The target was a DJ-1/PfpI domain-containing protein from Notoacmeibacter, with this sequence: MKLDTCRIGILTTDGFDAPALHAIRDELRLEGAEVRLLSLADRRIRGWSKDGWSKEEHVDMVLDEVVRTDFDMLVIPPGLIAVDALKGERFAINFIARFHAGGRVVAACGHAPILLSEAGIVRGRIVTGTRTIRNDLRNAGAFVRESGPRSDRQIVTSAGNRELPDFISAIADRFLVRDRELESA

The starting design was a 70-residue minibinder: RRRRRRSRRIVRIVARLFRRLARARERGDDDDEDDLDDLEELIAFIERNRSSFSRSILREVRKFKRRRRR

Predicted structure:
């Protein structure tokens, strides 16, 4: 399977987009990845969709438990409410920045790319996100595109739920390119 | 107790986001389809969880919805 050796942390919190979280997690696992759900401090989080509150999800690791070498990729799913909650947490922003500084892939979809700009890692990068954050991304020095997925070195971004299958494919493809690069070095 | 603390946090986030986006749209700063989708999601949250929101927020939601019906 494409992602047999890939260890993926999905970072979200209360208010997550439940259908999107499930789609990302389930498809990455079908590709062979070890996928763990990461969150702030609570071991159970609840999502939101147009059908109301979701069933609680078990959090595999809270952020202060995570050693940065536990994962090859960090994936931040869409979800307006959850992304805004993460944006307000300095520890989460610092975690994203440190994860990227270690040379590892950070992927973000929908509203989530705003967290990459908060972490200071989008300057000079080709990125996208939902339209409502594109000016913030530009102001952070990114080269913003209106659609995704966009892969620029260790950063993978996508505009929203309509691109979700392509976002998942871009994550897998980016890992396979990274894997070949590391073997050649 | 944990559930109540989490709920208060989410309620504050939703209220803040709604006010920010609704006020920005009233100023004409953003008329994008994605902003309307975001506002509709926040309004749906507020309306499904009315007992958690202040009278002030509920009044602002009603004002916003009335303007859009005209």
């Amino acid at each position: 399977m494409k992602l047999d050796t890939c260890r993926i942390g999905i970072l979200t919190t209360d208010g997550f987009d439940a259908p999107a979280l499930h789609a990302i997690r389930d498809e990455l696992r079908l590709e062979g990845a070890e996928v763990r759900l990461l969150s702030l401090a609570d071991r159970r989080i609840r999502g939101w969709s147009k059908d109301g509150w979701s069933k609680e999800e078990h959090v595999d690791m809270v952020l202060d438990e995570v050693v940065r070498t536990d994962f090859d990729m960090l994936v931040i799913p869409p979800g307006l409410i959850a992304v805004d909650a993460l944006k307000g947490e300095r520890f989460a922003i610092n975690f994203i920045a440190r994860f990227h500084a270690g040379g590892r892939v950070v992927a973000a979809c929908g509203h989530a790319p705003i967290l990459l700009s908060e972490a200071g890692i989008v300057r000079g990068r080709i990125v996208t996100g939902t339209r409502t954050i594109r000016n913030d991304l530009r102001n952070a020095g990114a080269f913003v595109r209106e659609s995704g997925p966009r892969s620029d070195r260790q950063i993978v971004t996508s505009a929203g739920n309509r691109e979700l299958p392509d976002f998942i494919s871009a994550i897998a493809d980016r890992f396979l390119v990274r894997d070949r690069e590391l073997e050649s070095a | 107790r944990r559930r109540r603390r989490r709920s208060r946090r989410i309620v504050r986030i939703v209220a803040r986001l709604f006010r920010r986006l609704a006020r920005a749209r009233e100023r004409g700063d953003d008329d994008d389809e994605d902003d309307l989708d975001d506002l509709e999601e926040l309004i749906a949250f507020i309306e499904r969880n009315r007992s958690s929101f202040s009278r002030s927020i509920l009044r602002e939601v009603r004002k916003f919805k009335r303007r859009r019906r005209r």

Two binder helices lay across a site centred on the target's Leu80 and Ile81. The first also met the target's Asp14, Asp42 and Asp84, while the second ran from its Arg131, Thr132 and His111 to its Trp48 and Trp53. Every structure and binding effect described here was predicted by computation, not measured.

## Step 1: positions 41 and 48

Predicted binding improved after Glu41Leu and Arg48Val. On the second helix, Leu41 kept the glutamate's contact with the target's Trp48, added a backbone hydrogen bond to it and reached the target's Ser49. Val48 also stayed against that tryptophan. Uncharged side chains may have suited the aromatic surface better, though neither substitution was tested alone. Both were carried forward.

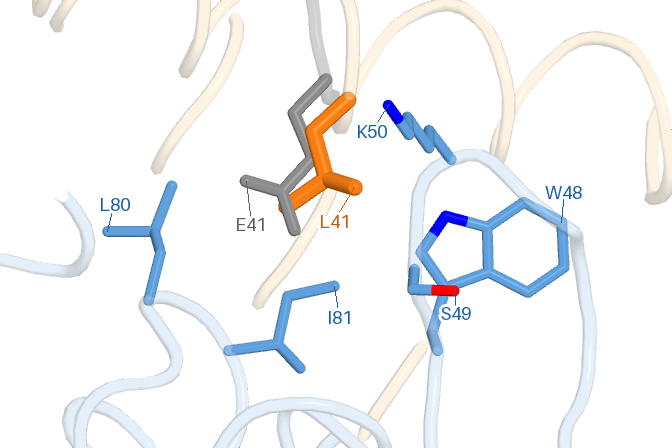
Glu41Leu near the target's Trp48 and Ser49, with the old side chain gray, the new one orange and target residues blue. Throughout, dashed lines are the polar contacts of just the one model drawn; the description keeps to bonds found in a majority of the models.

## Step 2: positions 32 and 45

Asp32Glu with Phe45His produced much weaker predicted binding than the best design so far. In the binder's loop, Glu32 still touched the target's Arg131 but lost the salt bridge. His45 remained against the target's Trp48 and Trp53, where a smaller, more polar ring would plausibly pack less well. The pair was discarded.

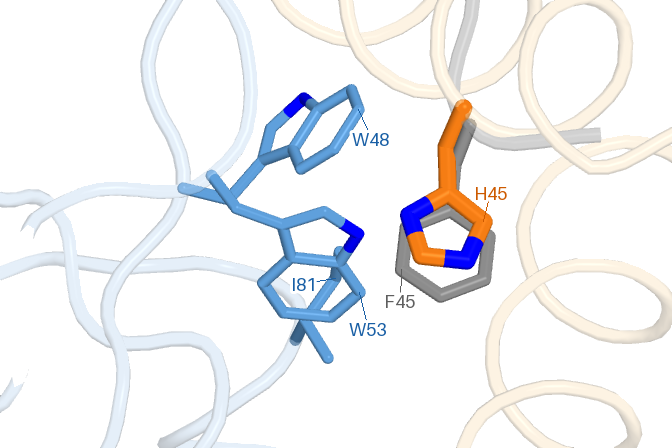
Phe45His beside the target's Trp48, Trp53 and Ile81.

## Step 3: positions 21, 24, 34 and 35

The variant with Leu21Tyr, Ala24Met, Asp34Glu and Asp35Thr gained predicted affinity. Positions 21 and 24, on the first helix, had made no lasting target contact. Tyr21 now lay against the target's Leu80 and Thr132 and hydrogen-bonded to its His111 and Thr132, a patch suited to a ring with a polar tip. Met24 joined Thr35 against the same threonine. Glu34 preserved a salt bridge to the target's Arg162 and added a hydrogen bond to its Thr130. The substitutions were carried forward together, their individual contributions unresolved.

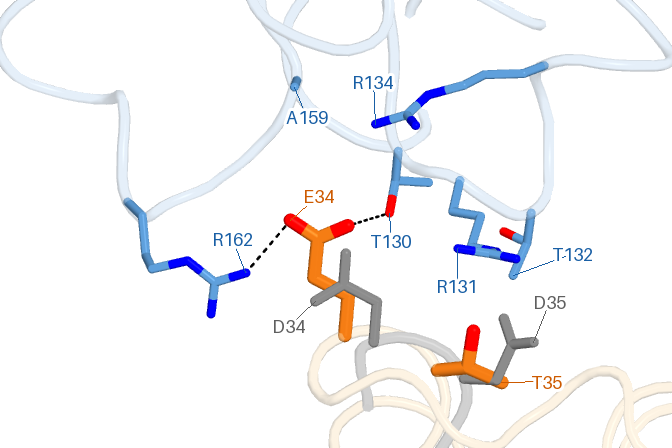
Asp34Glu and Asp35Thr near the target's Thr130, Thr132 and Arg162.

## Step 4: positions 13, 38, 42 and 48

In the mutant carrying Ile13Ala, Asp38Ala, Leu42Ile and Val48Ile, computed binding was roughly preserved. Ala13 still met the target's Asp84 and Ala85, and Ile48 its Trp48. Ala38 gave up the hydrogen bond to the target's His111, and Ile42 lost its Ile81, suggesting that both contacts were dispensable. None was adopted.

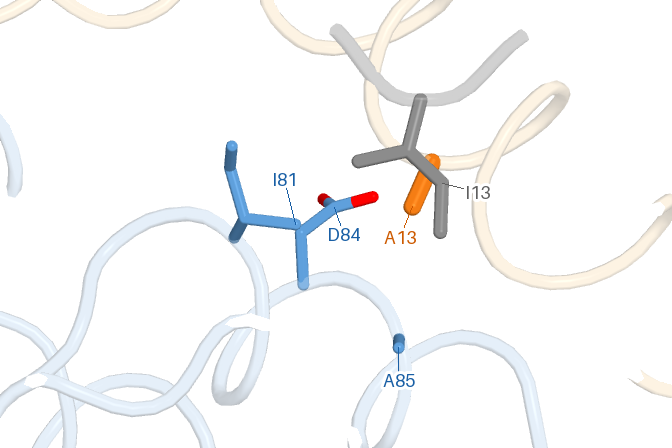
Ile13Ala beside the target's Ile81, Asp84 and Ala85.

## Step 5: positions 6 and 42

The Arg6Gln, Leu42Met variant was predicted to bind worse. Arg6 had formed salt bridges with the target's Asp14 and Asp42, whereas neutral glutamine offered them only hydrogen bonds. Met42 touched the target's Leu80 but not Ile81. Losing charge beside acidic residues may have contributed, and the variant was set aside.

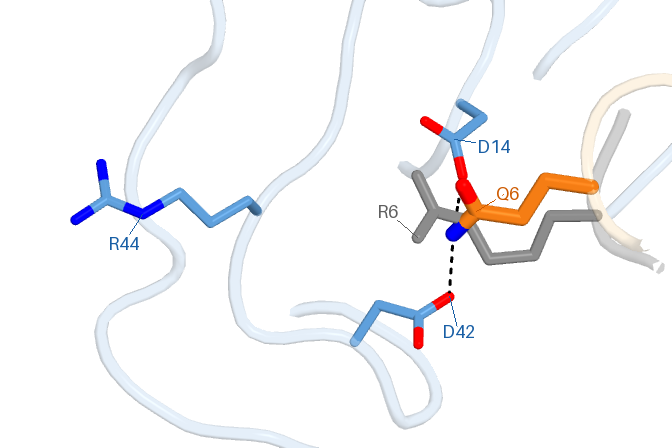
Arg6Gln near the target's Asp14, Asp42 and Arg44.

## Step 6: positions 10, 24, 38 and 45

Following Ile10Tyr, Met24Ser, Asp38Ser and Phe45Ile, predicted affinity fell sharply. The binder could not be placed reliably, so its new contacts were unknown. Crowding by Tyr10 near the target's Asp14 and Ile81, or removal of the ring from its tryptophans, were possible causes. The set was dropped.

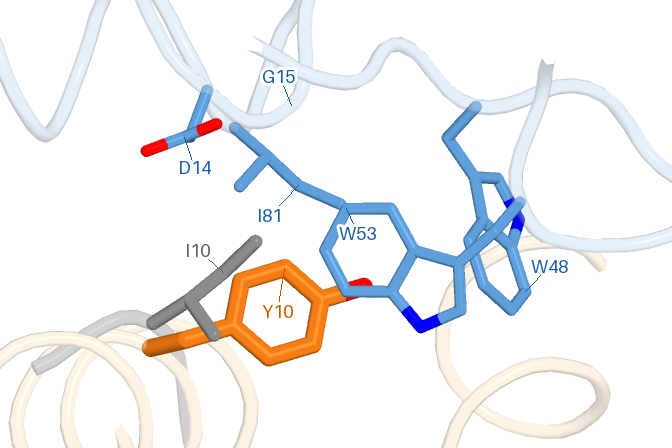
Ile10Tyr with the target's Asp14, Trp53 and Ile81.

## Step 7: positions 17, 41, 44 and 45

Modelled binding was greatly reduced after Leu17Phe, Leu41Phe, Ala44Lys and Phe45Tyr. Phe17 and Tyr45 kept their predecessors' partners, and Lys44 only grazed the target. Phe41 lost the backbone hydrogen bond to the target's Trp48, and the binder's Leu42 left the target's Ile81. The added bulk may have unseated the second helix. Nothing was retained.

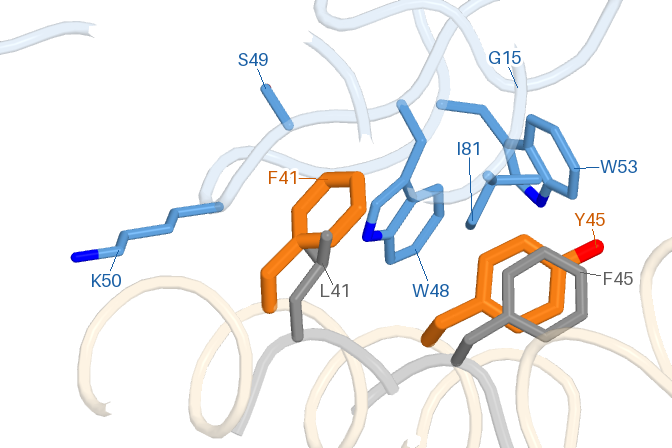
Leu41Phe and Phe45Tyr near the target's Trp48, Trp53 and Ile81.

## Step 8: positions 10, 17, 33 and 49

Ile10Glu, Leu17Asn, Glu33Pro and Asn49Lys together gave weaker predicted binding. Glu10 put a negative charge beside the target's Asp14, a likely repulsion, and Asn17 brought a polar group against its Leu80. Lys49 lost the hydrogen bond to the target's Trp53, while Pro33 only brushed its Arg162. These were not kept.

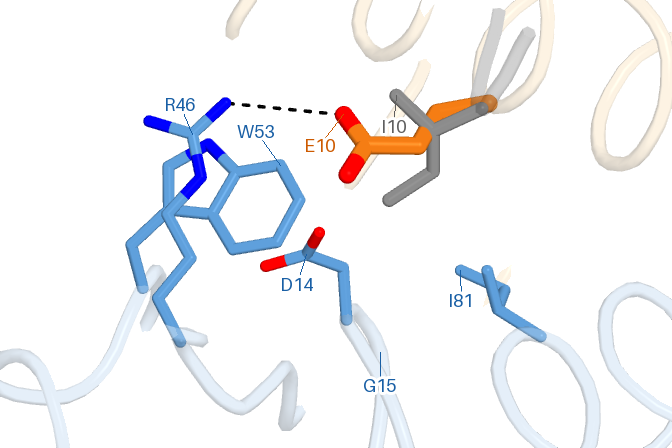
Ile10Glu near the target's Asp14, Trp53 and Ile81.

## Step 9: positions 1, 6, 9 and 50

The variant with Arg1Ser, Arg6Lys, Arg9Phe and Arg50Gly roughly kept the predicted affinity of the best design so far, but in a shifted pose. Phe9 exchanged a salt bridge with the target's Glu89 for packing that included its Leu80, Ile114 and Ile133. Lys6 disengaged, and positions 1 and 50 stayed out of contact. New hydrophobic packing perhaps offset the lost charge pairs. The variant was not adopted.

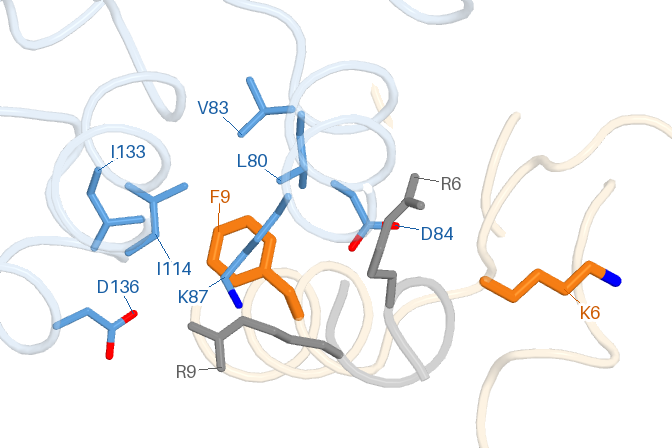
Arg9Phe and Arg6Lys with the target's Leu80, Ile114 and Ile133, the old binder laid onto the new pose.

## Step 10: positions 35, 38, 41 and 49

With Thr35Tyr, Asp38Asn, Leu41His and Asn49Leu, computed binding was severely diminished. Tyr35 scarcely reached the target's Thr132, and His41 moved from its Trp48 to Lys50. Asn38 and Leu49 lost the hydrogen bonds to the target's His111 and Trp53, respectively. These losses along the second helix may have accumulated, and the set was rejected.

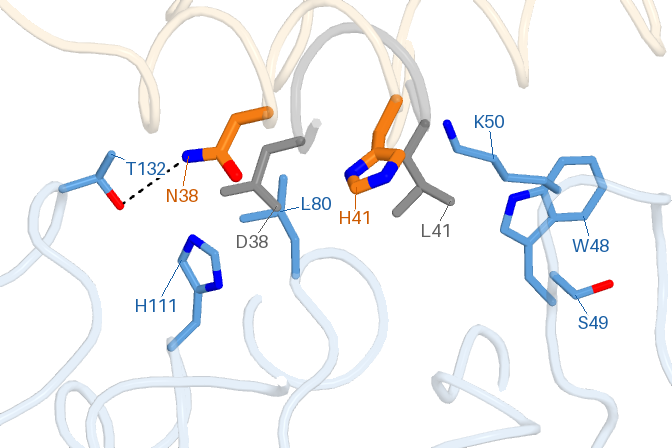
Leu41His and Asp38Asn near the target's Trp48, Lys50 and His111.

## Step 11: positions 3 and 49

The Arg3Glu, Asn49Glu variant was predicted to bind about equally well. Position 3 had no stable target contact with either charge. Glu49 kept the hydrogen bond to the target's Trp53, consistent with amide and carboxylate oxygens both serving as acceptors for the indole NH. Neither was carried forward.

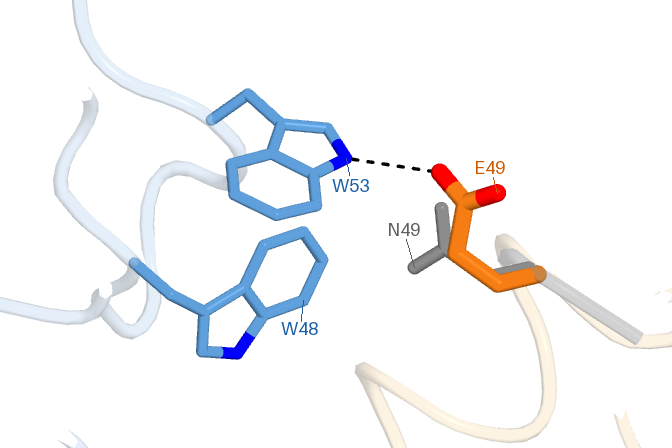
Asn49Glu beside the target's Trp48 and Trp53.

## Step 12: positions 6 and 31

Predicted affinity was about maintained following Arg6Lys and Asp31Lys. In this background, lysine reproduced the arginine's salt bridges to the target's Asp14 and Asp42 and its hydrogen bond to the backbone of the target's Arg44. Either cation therefore seemed adequate. Position 31 stayed clear of the target, and the best design so far stood.

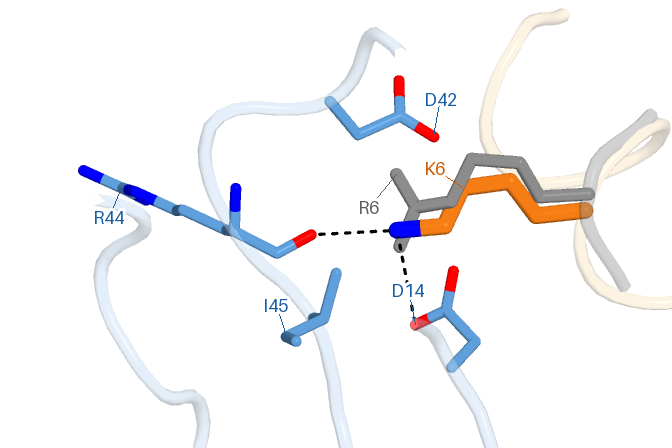
Arg6Lys near the target's Asp14, Asp42 and Arg44.

## Step 13: positions 17, 20, 41 and 42

Computed binding dropped steeply after Leu17Ser, Arg20Asn, Leu41Phe and Leu42Phe. Ser17 hardly reached the target's Leu80, and Asn20 lost a salt bridge to its Asp136. Phe41 again lacked the backbone hydrogen bond and took over the contact with the target's Ile81 from position 42. Too little bulk on one helix and too much on the other may have spoiled the fit. All were discarded.

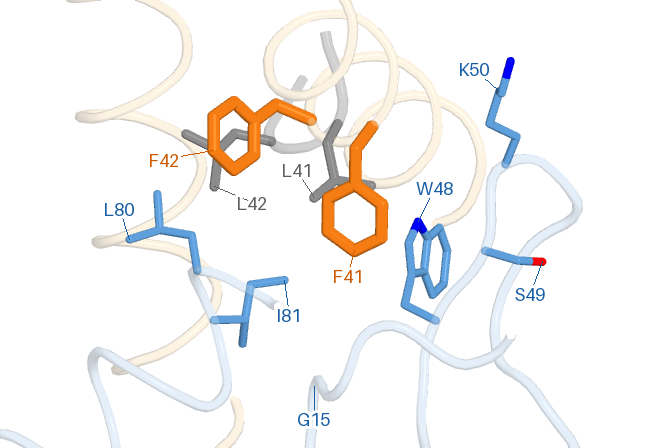
Leu41Phe and Leu42Phe near the target's Trp48, Leu80 and Ile81.

## Step 14: positions 34 and 49

Glu34Asn with Asn49Ile produced far weaker predicted binding. Asn34 lost the links to the target's Thr130 and Arg162, while Ile49 could not hydrogen-bond to its Trp53. The backbone hydrogen bond from the binder's Leu41 also disappeared. Releasing both ends of the second helix together may explain the decline. The pair was dropped.

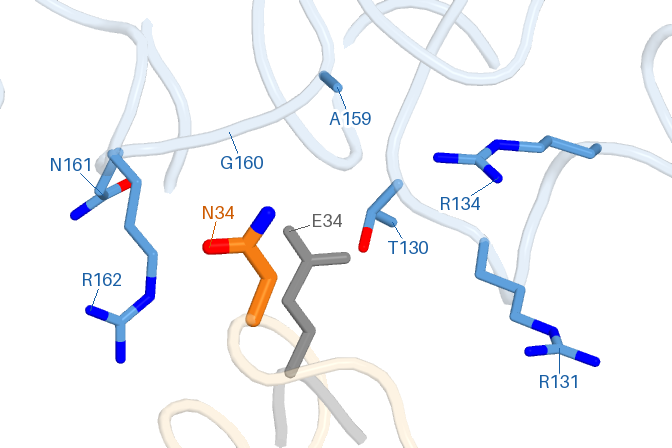
Glu34Asn near the target's Thr130, Ala159 and Arg162.

## Step 15: positions 10 and 34

The Ile10Leu, Glu34Lys variant had about the same predicted affinity as the best design so far. Leu10 stayed against the target's Asp14 and traded its Ile81 for Trp53. Lys34 lost the glutamate's bonds to the target's Thr130 and Arg162, so their loss alone probably did not explain the previous step. Neither substitution was retained.

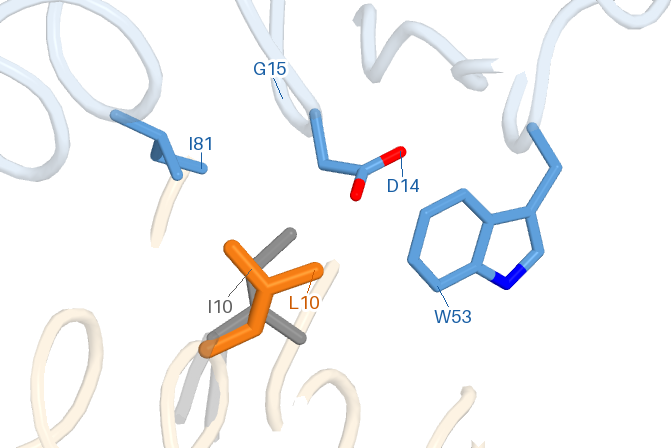
Ile10Leu beside the target's Asp14, Trp53 and Ile81.

## Step 16: positions 9 and 41

In the Arg9Asp, Leu41Asn mutant, modelled binding was essentially preserved. Asp9 abandoned the target's Ala85 and Glu89. Asn41 replaced the leucine's packing with hydrogen bonds to the target's Trp48 and Lys50 backbone, suggesting that position 41 did not have to be hydrophobic. The mutant was not taken further.

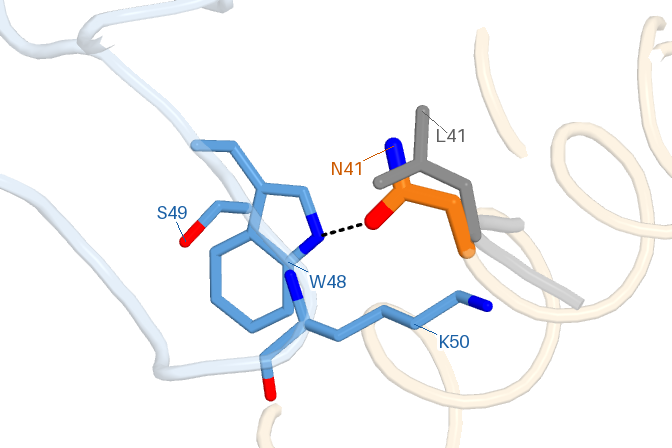
Leu41Asn near the target's Trp48, Ser49 and Lys50.

## Step 17: positions 17, 34, 35 and 38

The variant with Leu17Val, Glu34Lys, Thr35Val and Asp38Gly was predicted to bind much worse. Val17 kept the leucine's partners, but Val35 only skimmed the target's Thr132, and Gly38 lost the bond to its His111. Lys34 again made only faint contacts, although it had been tolerated earlier. Glycine and valine favor helices less than alanine and leucine, a possible cost that contacts would not reveal. The set was rejected.

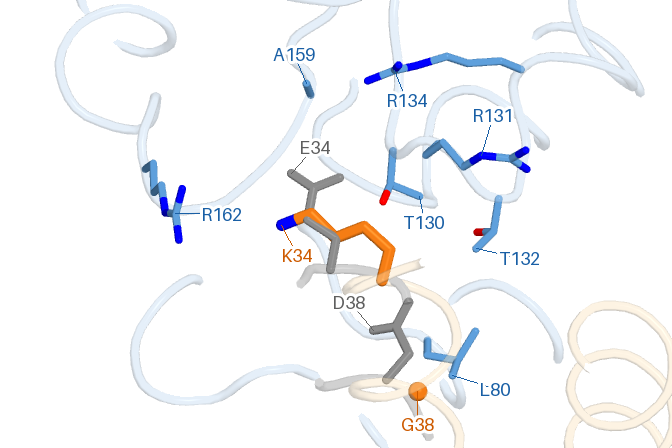
Glu34Lys and Asp38Gly near the target's Leu80, Thr130 and Arg162.

## Step 18: positions 2, 32, 38 and 42

Following Arg2Gln, Asp32Leu, Asp38Ala and Leu42Val, predicted affinity held about level. Gln2 and Leu32 lost salt bridges to the target's Asp42 and Arg131, respectively, though the binder's Glu34 now paired with Arg131. Ala38 and Val42 retained only slight contact with the target's Leu80. Tolerance of Leu32 pointed tentatively to Phe45His as the costlier substitution in step 2. None was adopted.

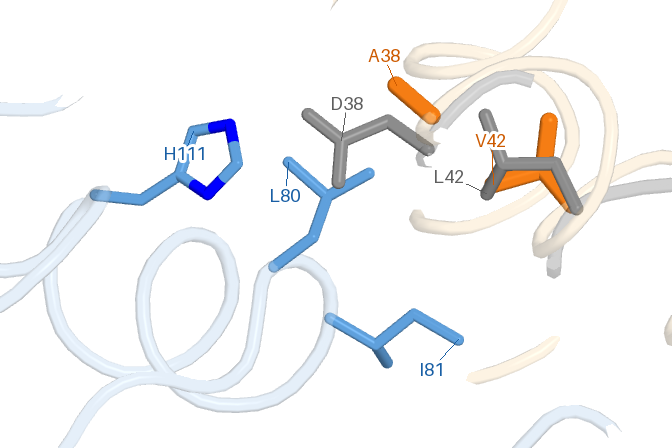
Asp38Ala and Leu42Val beside the target's Leu80, Ile81 and His111.

## What the target asks of a binder

The best design overall came from step 3 and combined Leu21Tyr, Ala24Met, Asp34Glu, Asp35Thr, Glu41Leu and Arg48Val. It had a confidently modelled interface and far better predicted binding than the start.

Its sequence was: RRRRRRSRRIVRIVARLFRRYARMRERGDDDDEETLDDLELLIAFIEVNRSSFSRSILREVRKFKRRRRR

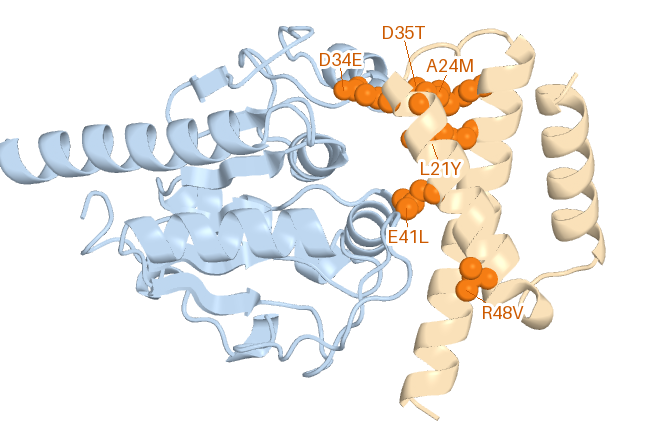
The final complex, with the target pale blue, the binder pale orange and side chains differing from the start as orange spheres.

Because substitutions came in groups, each positional preference remained an inference. On the binder's first helix, the predictions favored a cation at 6 for the target's Asp14 and Asp42, isoleucine or leucine at 10, and leucine at 17 against its Leu80. Tyr21 and Met24, with Thr35 on the second helix, covered the region around the target's Thr132.

Further along the second helix, the predictions favored leucine or asparagine at 41, phenylalanine at 45 and an aliphatic residue at 48 around the target's Trp48, with a hydrogen-bond acceptor at 49 for its Trp53. Position 42 accepted leucine, isoleucine or valine, and 38 aspartate or alanine, while binder positions 9, 13, 32 and 34 showed some latitude.

The choices to avoid were those seen only in designs with weaker predicted binding: every tested replacement of Leu17, Thr35 or Phe45, rings at 10, 41 or 42, glutamate at 10, and side chains at 49 unable to accept a hydrogen bond.